Q: The target is the multiple antibiotic resistance protein MarR: MKDLSKYVSVAHRRTQMFYTEHLEKLEITSGQFMYIVCICENAGQTQDELSQRLIIDKSTVAKVLSQLETKGFITKIINSNDRRAFNIFPTDKAMTIYPKILEIKDEWHHRLTENLSDIECDVFQKLMEKVMENSIKNCKKLV

The starting nanobody is: QVQLQESGGGLVQPGGSLRLSCAASGTTLSSRSLGWYRQAPGKERELVASISSNDELGYAESVEGRFTISRDNVKNTLYLQMNSLKPEDTAMYYCRDWYTNSWGQGTQVTVSS

Modelled complex:
Amino acid sequence: MKDLSKYVSVAHRRTQMFYTEHLEKLEITSGQFMYIVCICENAGQTQDELSQRLIIDKSTVAKVLSQLETKGFITKIINSNDRRAFNIFPTDKAMTIYPKILEIKDEWHHRLTENLSDIECDVFQKLMEKVMENSIKNCKKLV
Amino acid sequence: QVQLQESGGGLVQPGGSLRLSCAASGTTLSSRSLGWYRQAPGKERELVASISSNDELGYAESVEGRFTISRDNVKNTLYLQMNSLKPEDTAMYYCRDWYTNSWGQGTQVTVSS
């Protein structure tokens, strides 16, 4: 696997380019769509839970949530047990674009794997899951 | 055939109380993220109270200390106890289940002064 770092880097950059292009008409960036997906799938989660699920530091999560609130994608409500925390809910705007985001994701996954058989796709997904787990385990500086 | 049906609205004096109910059929409200919204004439719907899948409660600042959200899993019903009502609380009140992306048809609350 001589060029593993190149393959990962190129695939990642092309993924960002694809999402930037296809998400523009939805008024979200490639950096924001994973937040929308997570928030729509886990309505009512706290900011800390979101940070943990996305494996992103709290200050970055706070900045992106502020951007999403300004764009009308989320609503915050104060947590009654901890007034320094809030529960995060998707708006109708977010719920409307959520299935469109899933379609764009599925289209990209289809294009990335178009020359793979069903068996090859299944194996690839399992192998990539292990690679992801190893990357988190071996680079968890902010756990 | 998911249906959410609100009830318990009405006309009340300032300082009064009402309890809203949202009965569900075709789905269970157990372990759901649920909320109460309100919409005053000429305004957008606003989330005023929420209960998470883990039973964590949240309130809009305008209603905190006066409103209480609760869930009865046996009756499959969401409640909003509204105390110390103000004319500003006059609105159509809706329940929402984010899991099914469902809304009720609403119940009118009018606080006359």
């Amino acid at each position: 696997m001589k060029d593993l770092s190149k393959y990962v880097s190129v695939a990642h950059r092309r993924t960002q380019m694809f999402y930037t292009e296809h998400l523009e008409k939805l008024e979200i960036t490639s950096g924001q769509f994973m937040y929308i997906v997570c928030i729509c799938e886990n309505a009512g989660q706290t900011q800390d839970e979101l940070s943990q699920r996305l494996i992103i530091d709290k200050s970055t999560v706070a900045k992106v949530l502020s951007q999403l609130e300004t764009k009308g994608f989320i609503t915050k409500i104060i947590n009654s047990n901890d007034r320094r925390a809030f529960n995060i809910f998707p708006t109708d705007k977010a719920m409307t674009i959520y299935p469109k985001i899933l379609e764009i994701k599925d289209e990209w996954h289809h294009r990335l794997t178009e020359n793979l058989s069903d068996i090859e796709c299944d194996v690839f997904q399992k192998l990539m899951e292990k690679v992801m787990e190893n990357s988190i385990k071996n680079c968890k500086k902010l756990v | 055939q998911v249906q959410l049906q609100e009830s318990g609205g009405g006309l009340v004096q300032p300082g009064g109380s009402l309890r809203l109910s949202c009965a569900a059929s075709g789905t269970t409200l157990s372990s759901r993220s649920l909320g109460w919204y309100r919409q005053a004439p000429g305004k957008e719907r606003e989330l005023v109270a929420s209960i998470s899948s883990n039973d964590e409660l949240g309130y809009a600042e305008s209603v905190e200390g006066r409103f209480t959200i609760s869930r009865d899993n046996v009756k499959n019903t969401l409640y909003l106890q509204m105390n110390s009502l103000k004319p500003e609380d006059t609105a159509m009140y809706y329940c929402r289940d984010w899991y099914t992306n469902s809304w009720g048809q609403g119940t009118q609350v009018t606080v006359s002064s």

A: Every structure and outcome here is computed, and none has been confirmed by experiment.

Q: Numbering each chain sequentially, what do the nanobody swaps Ser33→Ala in CDR1 and Glu56→Ser and Gly58→Ile in CDR2 do? Ser33 hydrogen-bonds to the backbone of target Ala43, Glu56 bonds to target Asn79, and Gly58 skims the target near Ile77.

A: The variant ranks higher and becomes the working design. Ile58 packs against target Ile77, Asn87 and Phe89, while the pose shifts and both bonds go, as do binder Leu57's bonds to target Ser80. No single swap can take the credit.

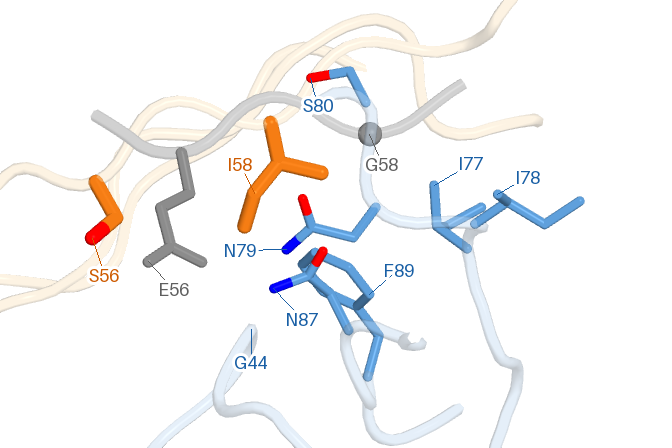
Gly58→Ile and Glu56→Ser near target Ile77, Asn79 and Phe89, with old side chains gray, new ones orange and target residues blue. Each close-up shows one of several predicted models, with close polar atoms joined by dashes; the text counts only contacts that most of the models share.

Q: What about Ala33→Val, Ile58→Gln and, in CDR3, Trp98→Phe? Ala33 grazes target Ala43, Ile58 has those new contacts, and Trp98 covers target Ala43, Phe89, Pro90 and Met95.

A: Predicted affinity falls sharply, with no reliable placement on the target. A smaller ring at 98 and a polar group at 58 may both sacrifice hydrophobic contact.

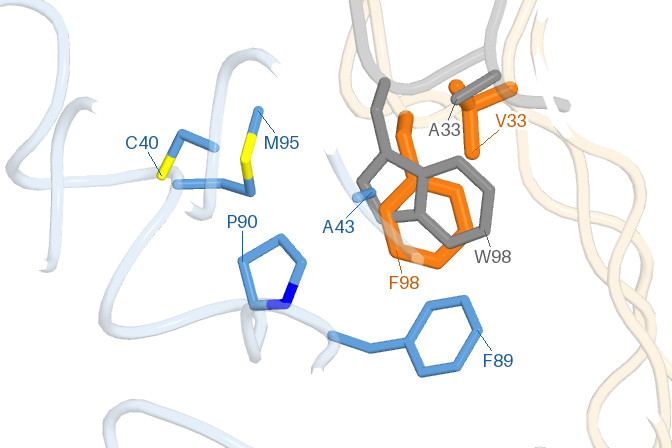
Trp98→Phe and Ala33→Val near target Ala43, Phe89 and Pro90.

Q: And Ala33→Pro, Ser50→Pro and Ser52→Thr? In CDR2, Ser50 rests on target Phe89, while Ser52, like Ala33, brushes target Ala43.

A: This ranks far lower and has no trustworthy pose. Proline restricts the backbone and lacks an amide hydrogen, so two of them could distort the binding face.

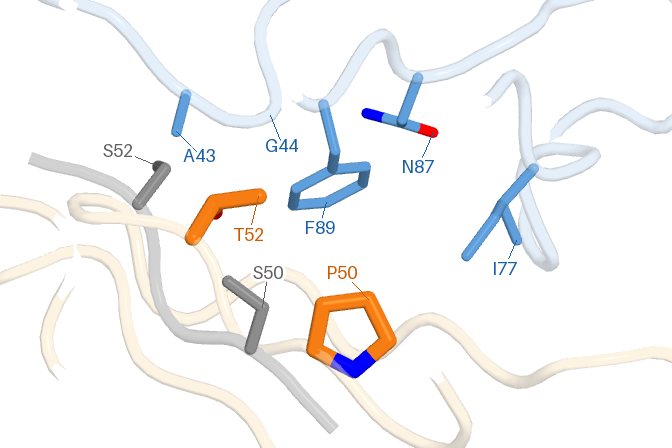
Ser50→Pro and Ser52→Thr near target Gly44 and Phe89.

Q: Arg96 in CDR3 forms a salt bridge with target Asp92. How does Arg96→Tyr fare?

A: It is predicted to weaken binding greatly, leaving the pose uncertain. Neutral tyrosine cannot replace the charge pair, which may matter in this particular design.

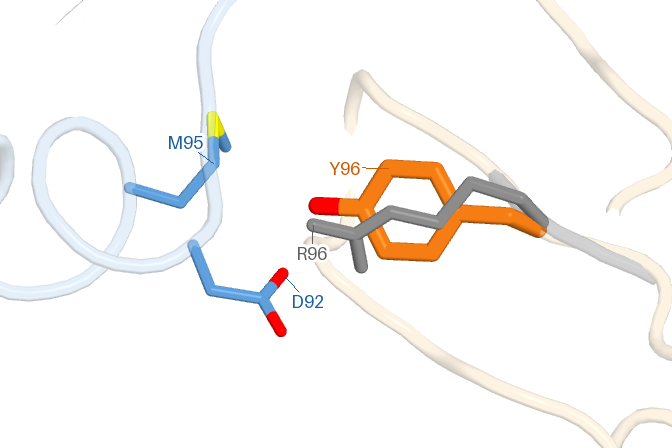
Arg96→Tyr, overlaid on the earlier pose, near target Asp92 and Met95.

Q: Take Ala33→Gly, Asn54→Phe and Ile58→Thr. Ala33 and Asn54 lightly touch target Ala43 and Glu49 respectively, and Ile58 lies against target Ile77, Asn87 and Phe89.

A: The variant ranks much lower. No convincing complex emerges, so the contacts cannot identify the cause.

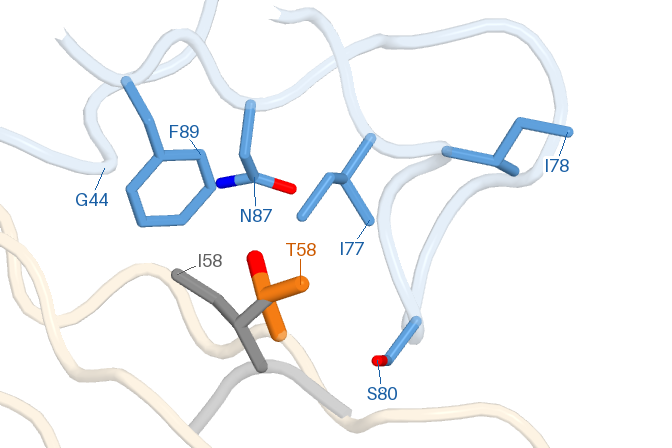
Ile58→Thr near target Ile77, Asn87 and Phe89.

Q: Leu57 currently makes no steady contact with the target. What does Leu57→Thr do?

A: Predicted affinity drops steeply, and the placement becomes unreliable. Contacts don't explain this, though the swap might alter CDR2's shape.

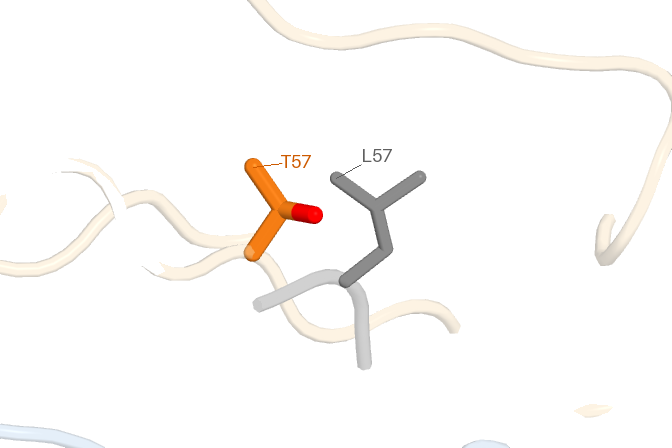
Close-up of Leu57→Thr in the nanobody.

Q: What happens with Ile58→Gly, which removes the side chain lying on target Ile77, Asn87 and Phe89?

A: It ranks higher and is carried forward. The pose shifts: Ser52 meets target Gly44, Asn54 bonds to target Glu49, Ser56 bonds to target Asn79 and Asn87, and Leu57 regains its bonds to target Ser80. Glycine probably lets CDR2 settle closer. The earlier gain thus appears to come from Ala33, Ser56 or both.

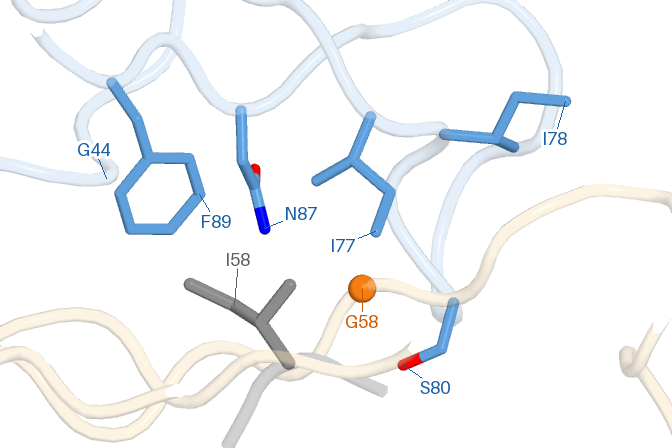
Ile58→Gly near target Ile77, Ser80 and Asn87.

Q: How about Ser50→Asn, Ser52→Phe and Ser56→Gly? These serines contact target Phe89, Gly44 and the Asn79/Asn87 pair, respectively.

A: Binding is predicted to be much weaker, with no dependable pose. Larger residues at 50 and 52 may crowd the interface, and glycine has no hydroxyl for bonding.

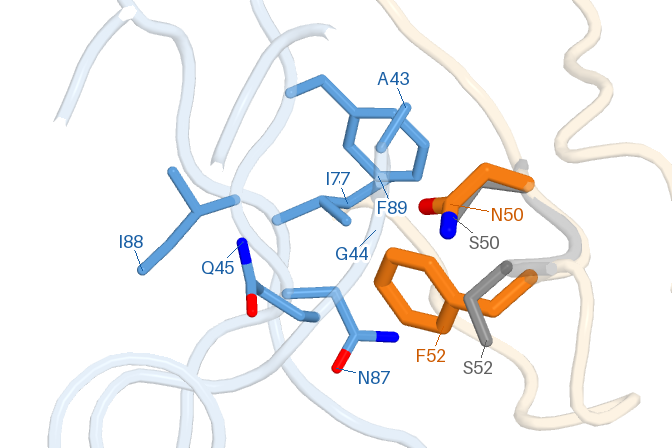
Ser52→Phe and Ser50→Asn, overlaid on the earlier pose, near target Gly44 and Phe89.

Q: Consider Ser52→Ala, Leu57→Tyr and Gly58→Arg. Ser52 touches target Gly44, Leu57's backbone bonds to target Ser80, and Gly58 skims target Ile77, Ile78, Ser80 and Asn87.

A: The combination ranks far lower and cannot be placed with confidence. Arginine may overfill the space at 58, though it is not tested alone.

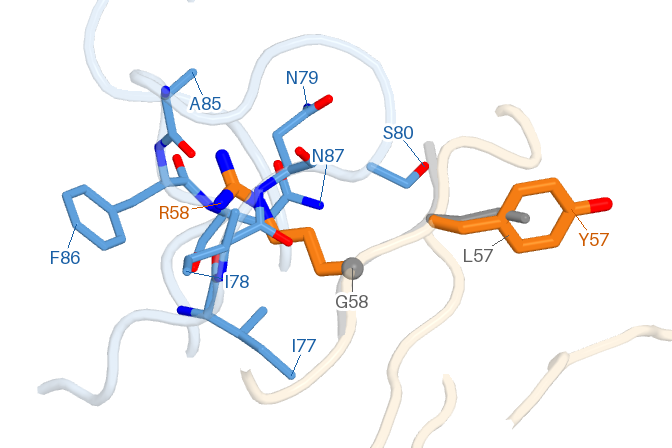
Gly58→Arg and Leu57→Tyr, overlaid on the earlier pose, near target Ile77, Ser80 and Asn87.

Q: What of Ser50→Thr and Ser52→Thr, where the serines sit against target Phe89 and Gly44?

A: Predicted affinity rises, and both swaps join the working design. The threonines keep those contacts, Thr52 also reaches target Asn87, and Leu57's backbone gains a bond to target Asn81, although Asn54 and Ser56 lose their bonds. The added methyl groups plausibly fill small gaps.

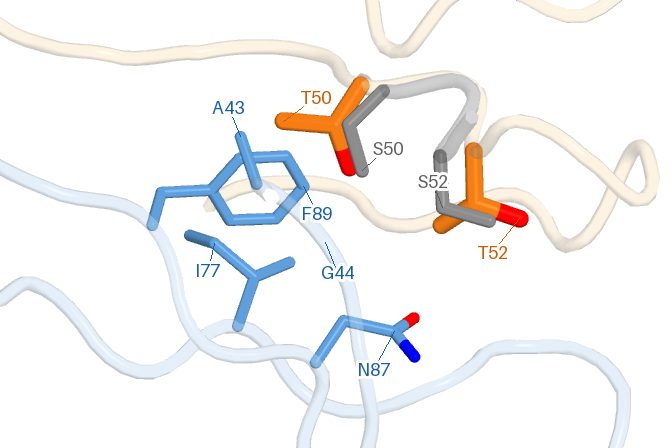
Ser52→Thr and Ser50→Thr near target Gly44, Asn87 and Phe89.

Q: And Ala33→Phe, Arg96→Asn and Asn101→Gln? Ala33 now packs against target Ala43, Arg96 pairs with target Asp92, and Asn101 in CDR3 leans on target Met95.

A: These are predicted to weaken binding severely, and no clear pose remains. Bulk at 33 is one suspect, and the lost charge pair another.

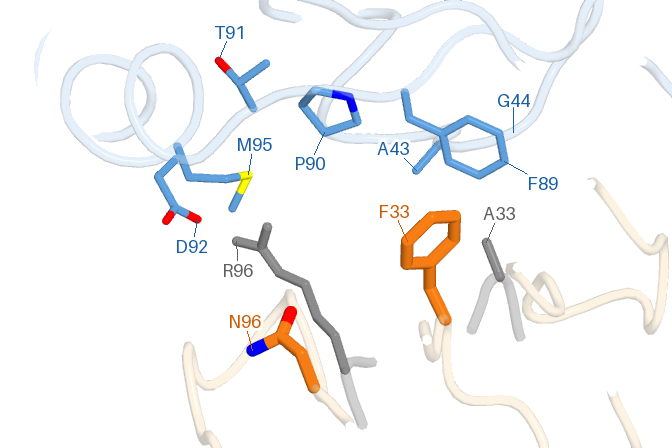
Ala33→Phe and Arg96→Asn near target Ala43 and Asp92.

Q: What about Ser56→Asp, Leu57→Ile and Arg96→Tyr? Ser56 grazes target Asn79, Leu57's backbone bonds to target Ser80 and Asn81, and Arg96 bridges to target Asp92.

A: The ranking is about level, and the working design stays. Asp56 bonds to target Asn79, Ile57 keeps the backbone bonds, and Tyr96 merely brushes target Met95. The salt bridge is dispensable here, perhaps because CDR2 now holds better.

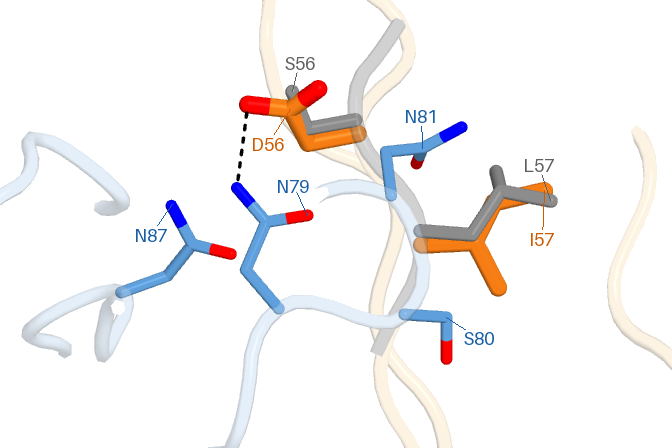
Leu57→Ile and Ser56→Asp near target Asn79, Ser80 and Asn81.

Q: How do Thr50→Ala and Leu57→Thr fare, with Thr50 on target Phe89 and Leu57 bonded to target Ser80 and Asn81?

A: They rank lower. Ala50 still touches target Phe89 and Thr57 adds a side-chain bond to target Ser80, but Thr57 misses target Asn81 and Thr52 loses target Asn87. A looser fit may outweigh the new bond.

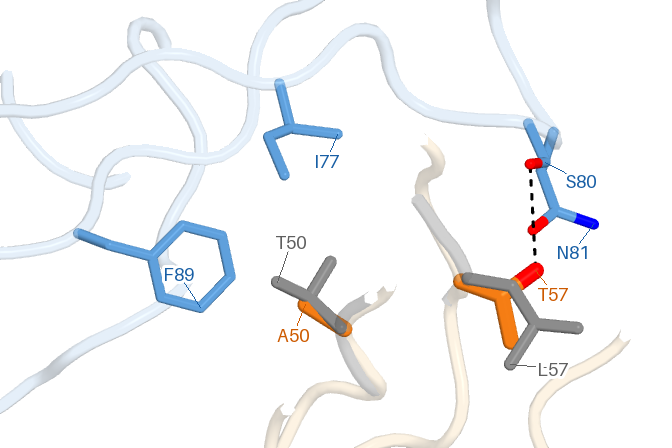
Leu57→Thr and Thr50→Ala near target Ser80, Asn81 and Phe89.

Q: Take Thr52→Gly and Gly58→Phe. Thr52 contacts target Gly44 and Asn87, while Gly58 skims target Ile77, Ile78 and Ser80.

A: Predicted affinity falls a long way, with no credible pose. The pair likely removes useful packing and adds bulk where room is scarce.

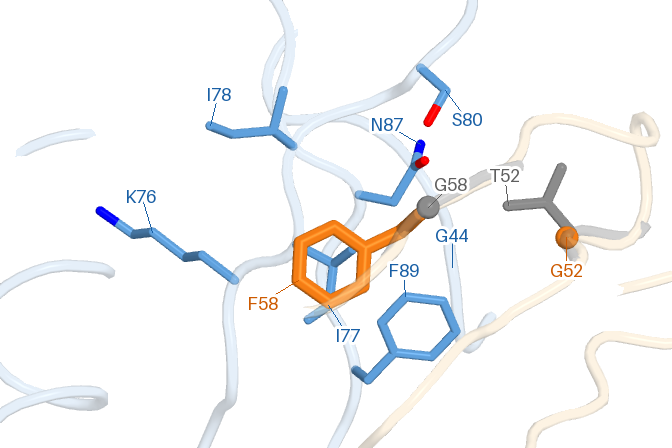
Gly58→Phe and Thr52→Gly, overlaid on the earlier pose, near target Gly44, Ile77 and Asn87.

Q: What about Gly58→Arg, Tyr59→Glu and Trp98→Val? The first two positions lightly touch target Ile77, Ile78 and Ser80. Trp98 covers target Ala43, Phe89 and Pro90, and bonds to that proline's backbone.

A: The variant ranks far lower, its placement unresolved. Valine offers neither tryptophan's broad ring nor its hydrogen-bond donor, but the other swaps could contribute.

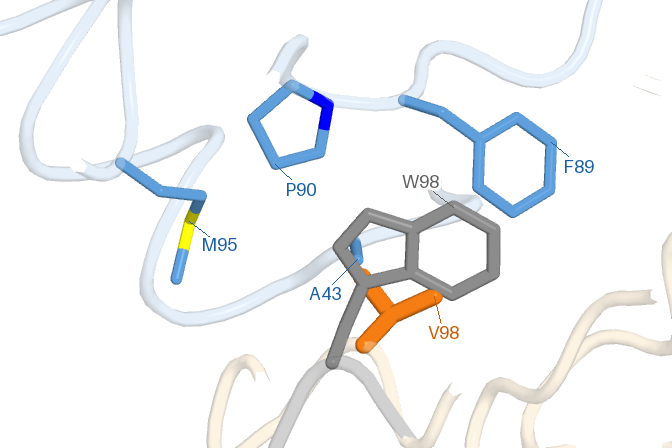
Trp98→Val, overlaid on the earlier pose, near target Ala43, Phe89 and Pro90.

Q: What does Ala33→Leu do, where alanine rests against target Ala43?

A: It is predicted to weaken binding markedly and yields no reliable pose. As the only swap, it suggests there is little room here.

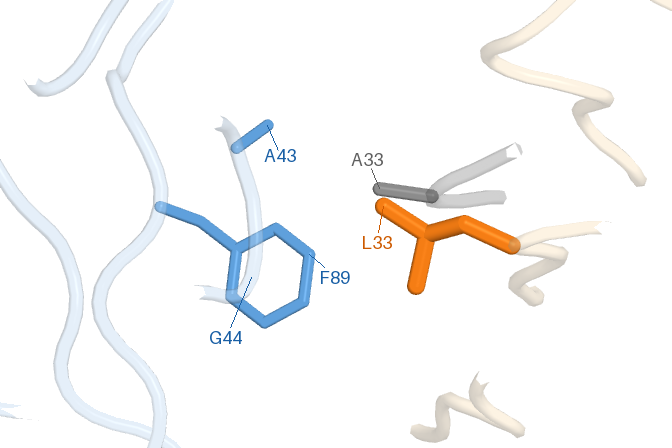
Ala33→Leu near target Ala43, Gly44 and Phe89.

Q: Which design comes out best?

A: The one carrying Ser33→Ala, Ser50→Thr, Ser52→Thr and Glu56→Ser. It ranks far above the start, with moderate confidence in its predicted interface: QVQLQESGGGLVQPGGSLRLSCAASGTTLSSRALGWYRQAPGKERELVATITSNDSLGYAESVEGRFTISRDNVKNTLYLQMNSLKPEDTAMYYCRDWYTNSWGQGTQVTVSS

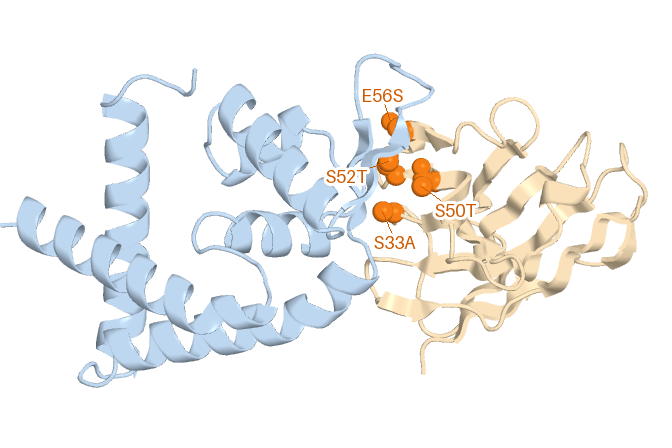
The final complex, with the target pale blue, the nanobody pale orange and side chains that differ from the start as orange spheres.

Q: What does this target want from a binder?

A: The predictions favor a close fit made with small residues: Ala33 against target Ala43, threonines at 50 and 52 against target Phe89, Gly44 and Asn87, and glycine at 58. Leucine or isoleucine suits 57, whose backbone bonds to target Ser80 and Asn81.

Trp98 and framework Leu47 supply hydrophobic packing around target Phe89, and Asn101 meets target Met95. Glu64 and Arg96 pair with target Arg83 and Asp92, though the need for Arg96 depends on context.

The predictions argue against bulk at 33 or 58 and threonine at 57. Prolines at 33 and 50 and smaller residues at 98 also look unfavorable, but they appear only alongside other swaps.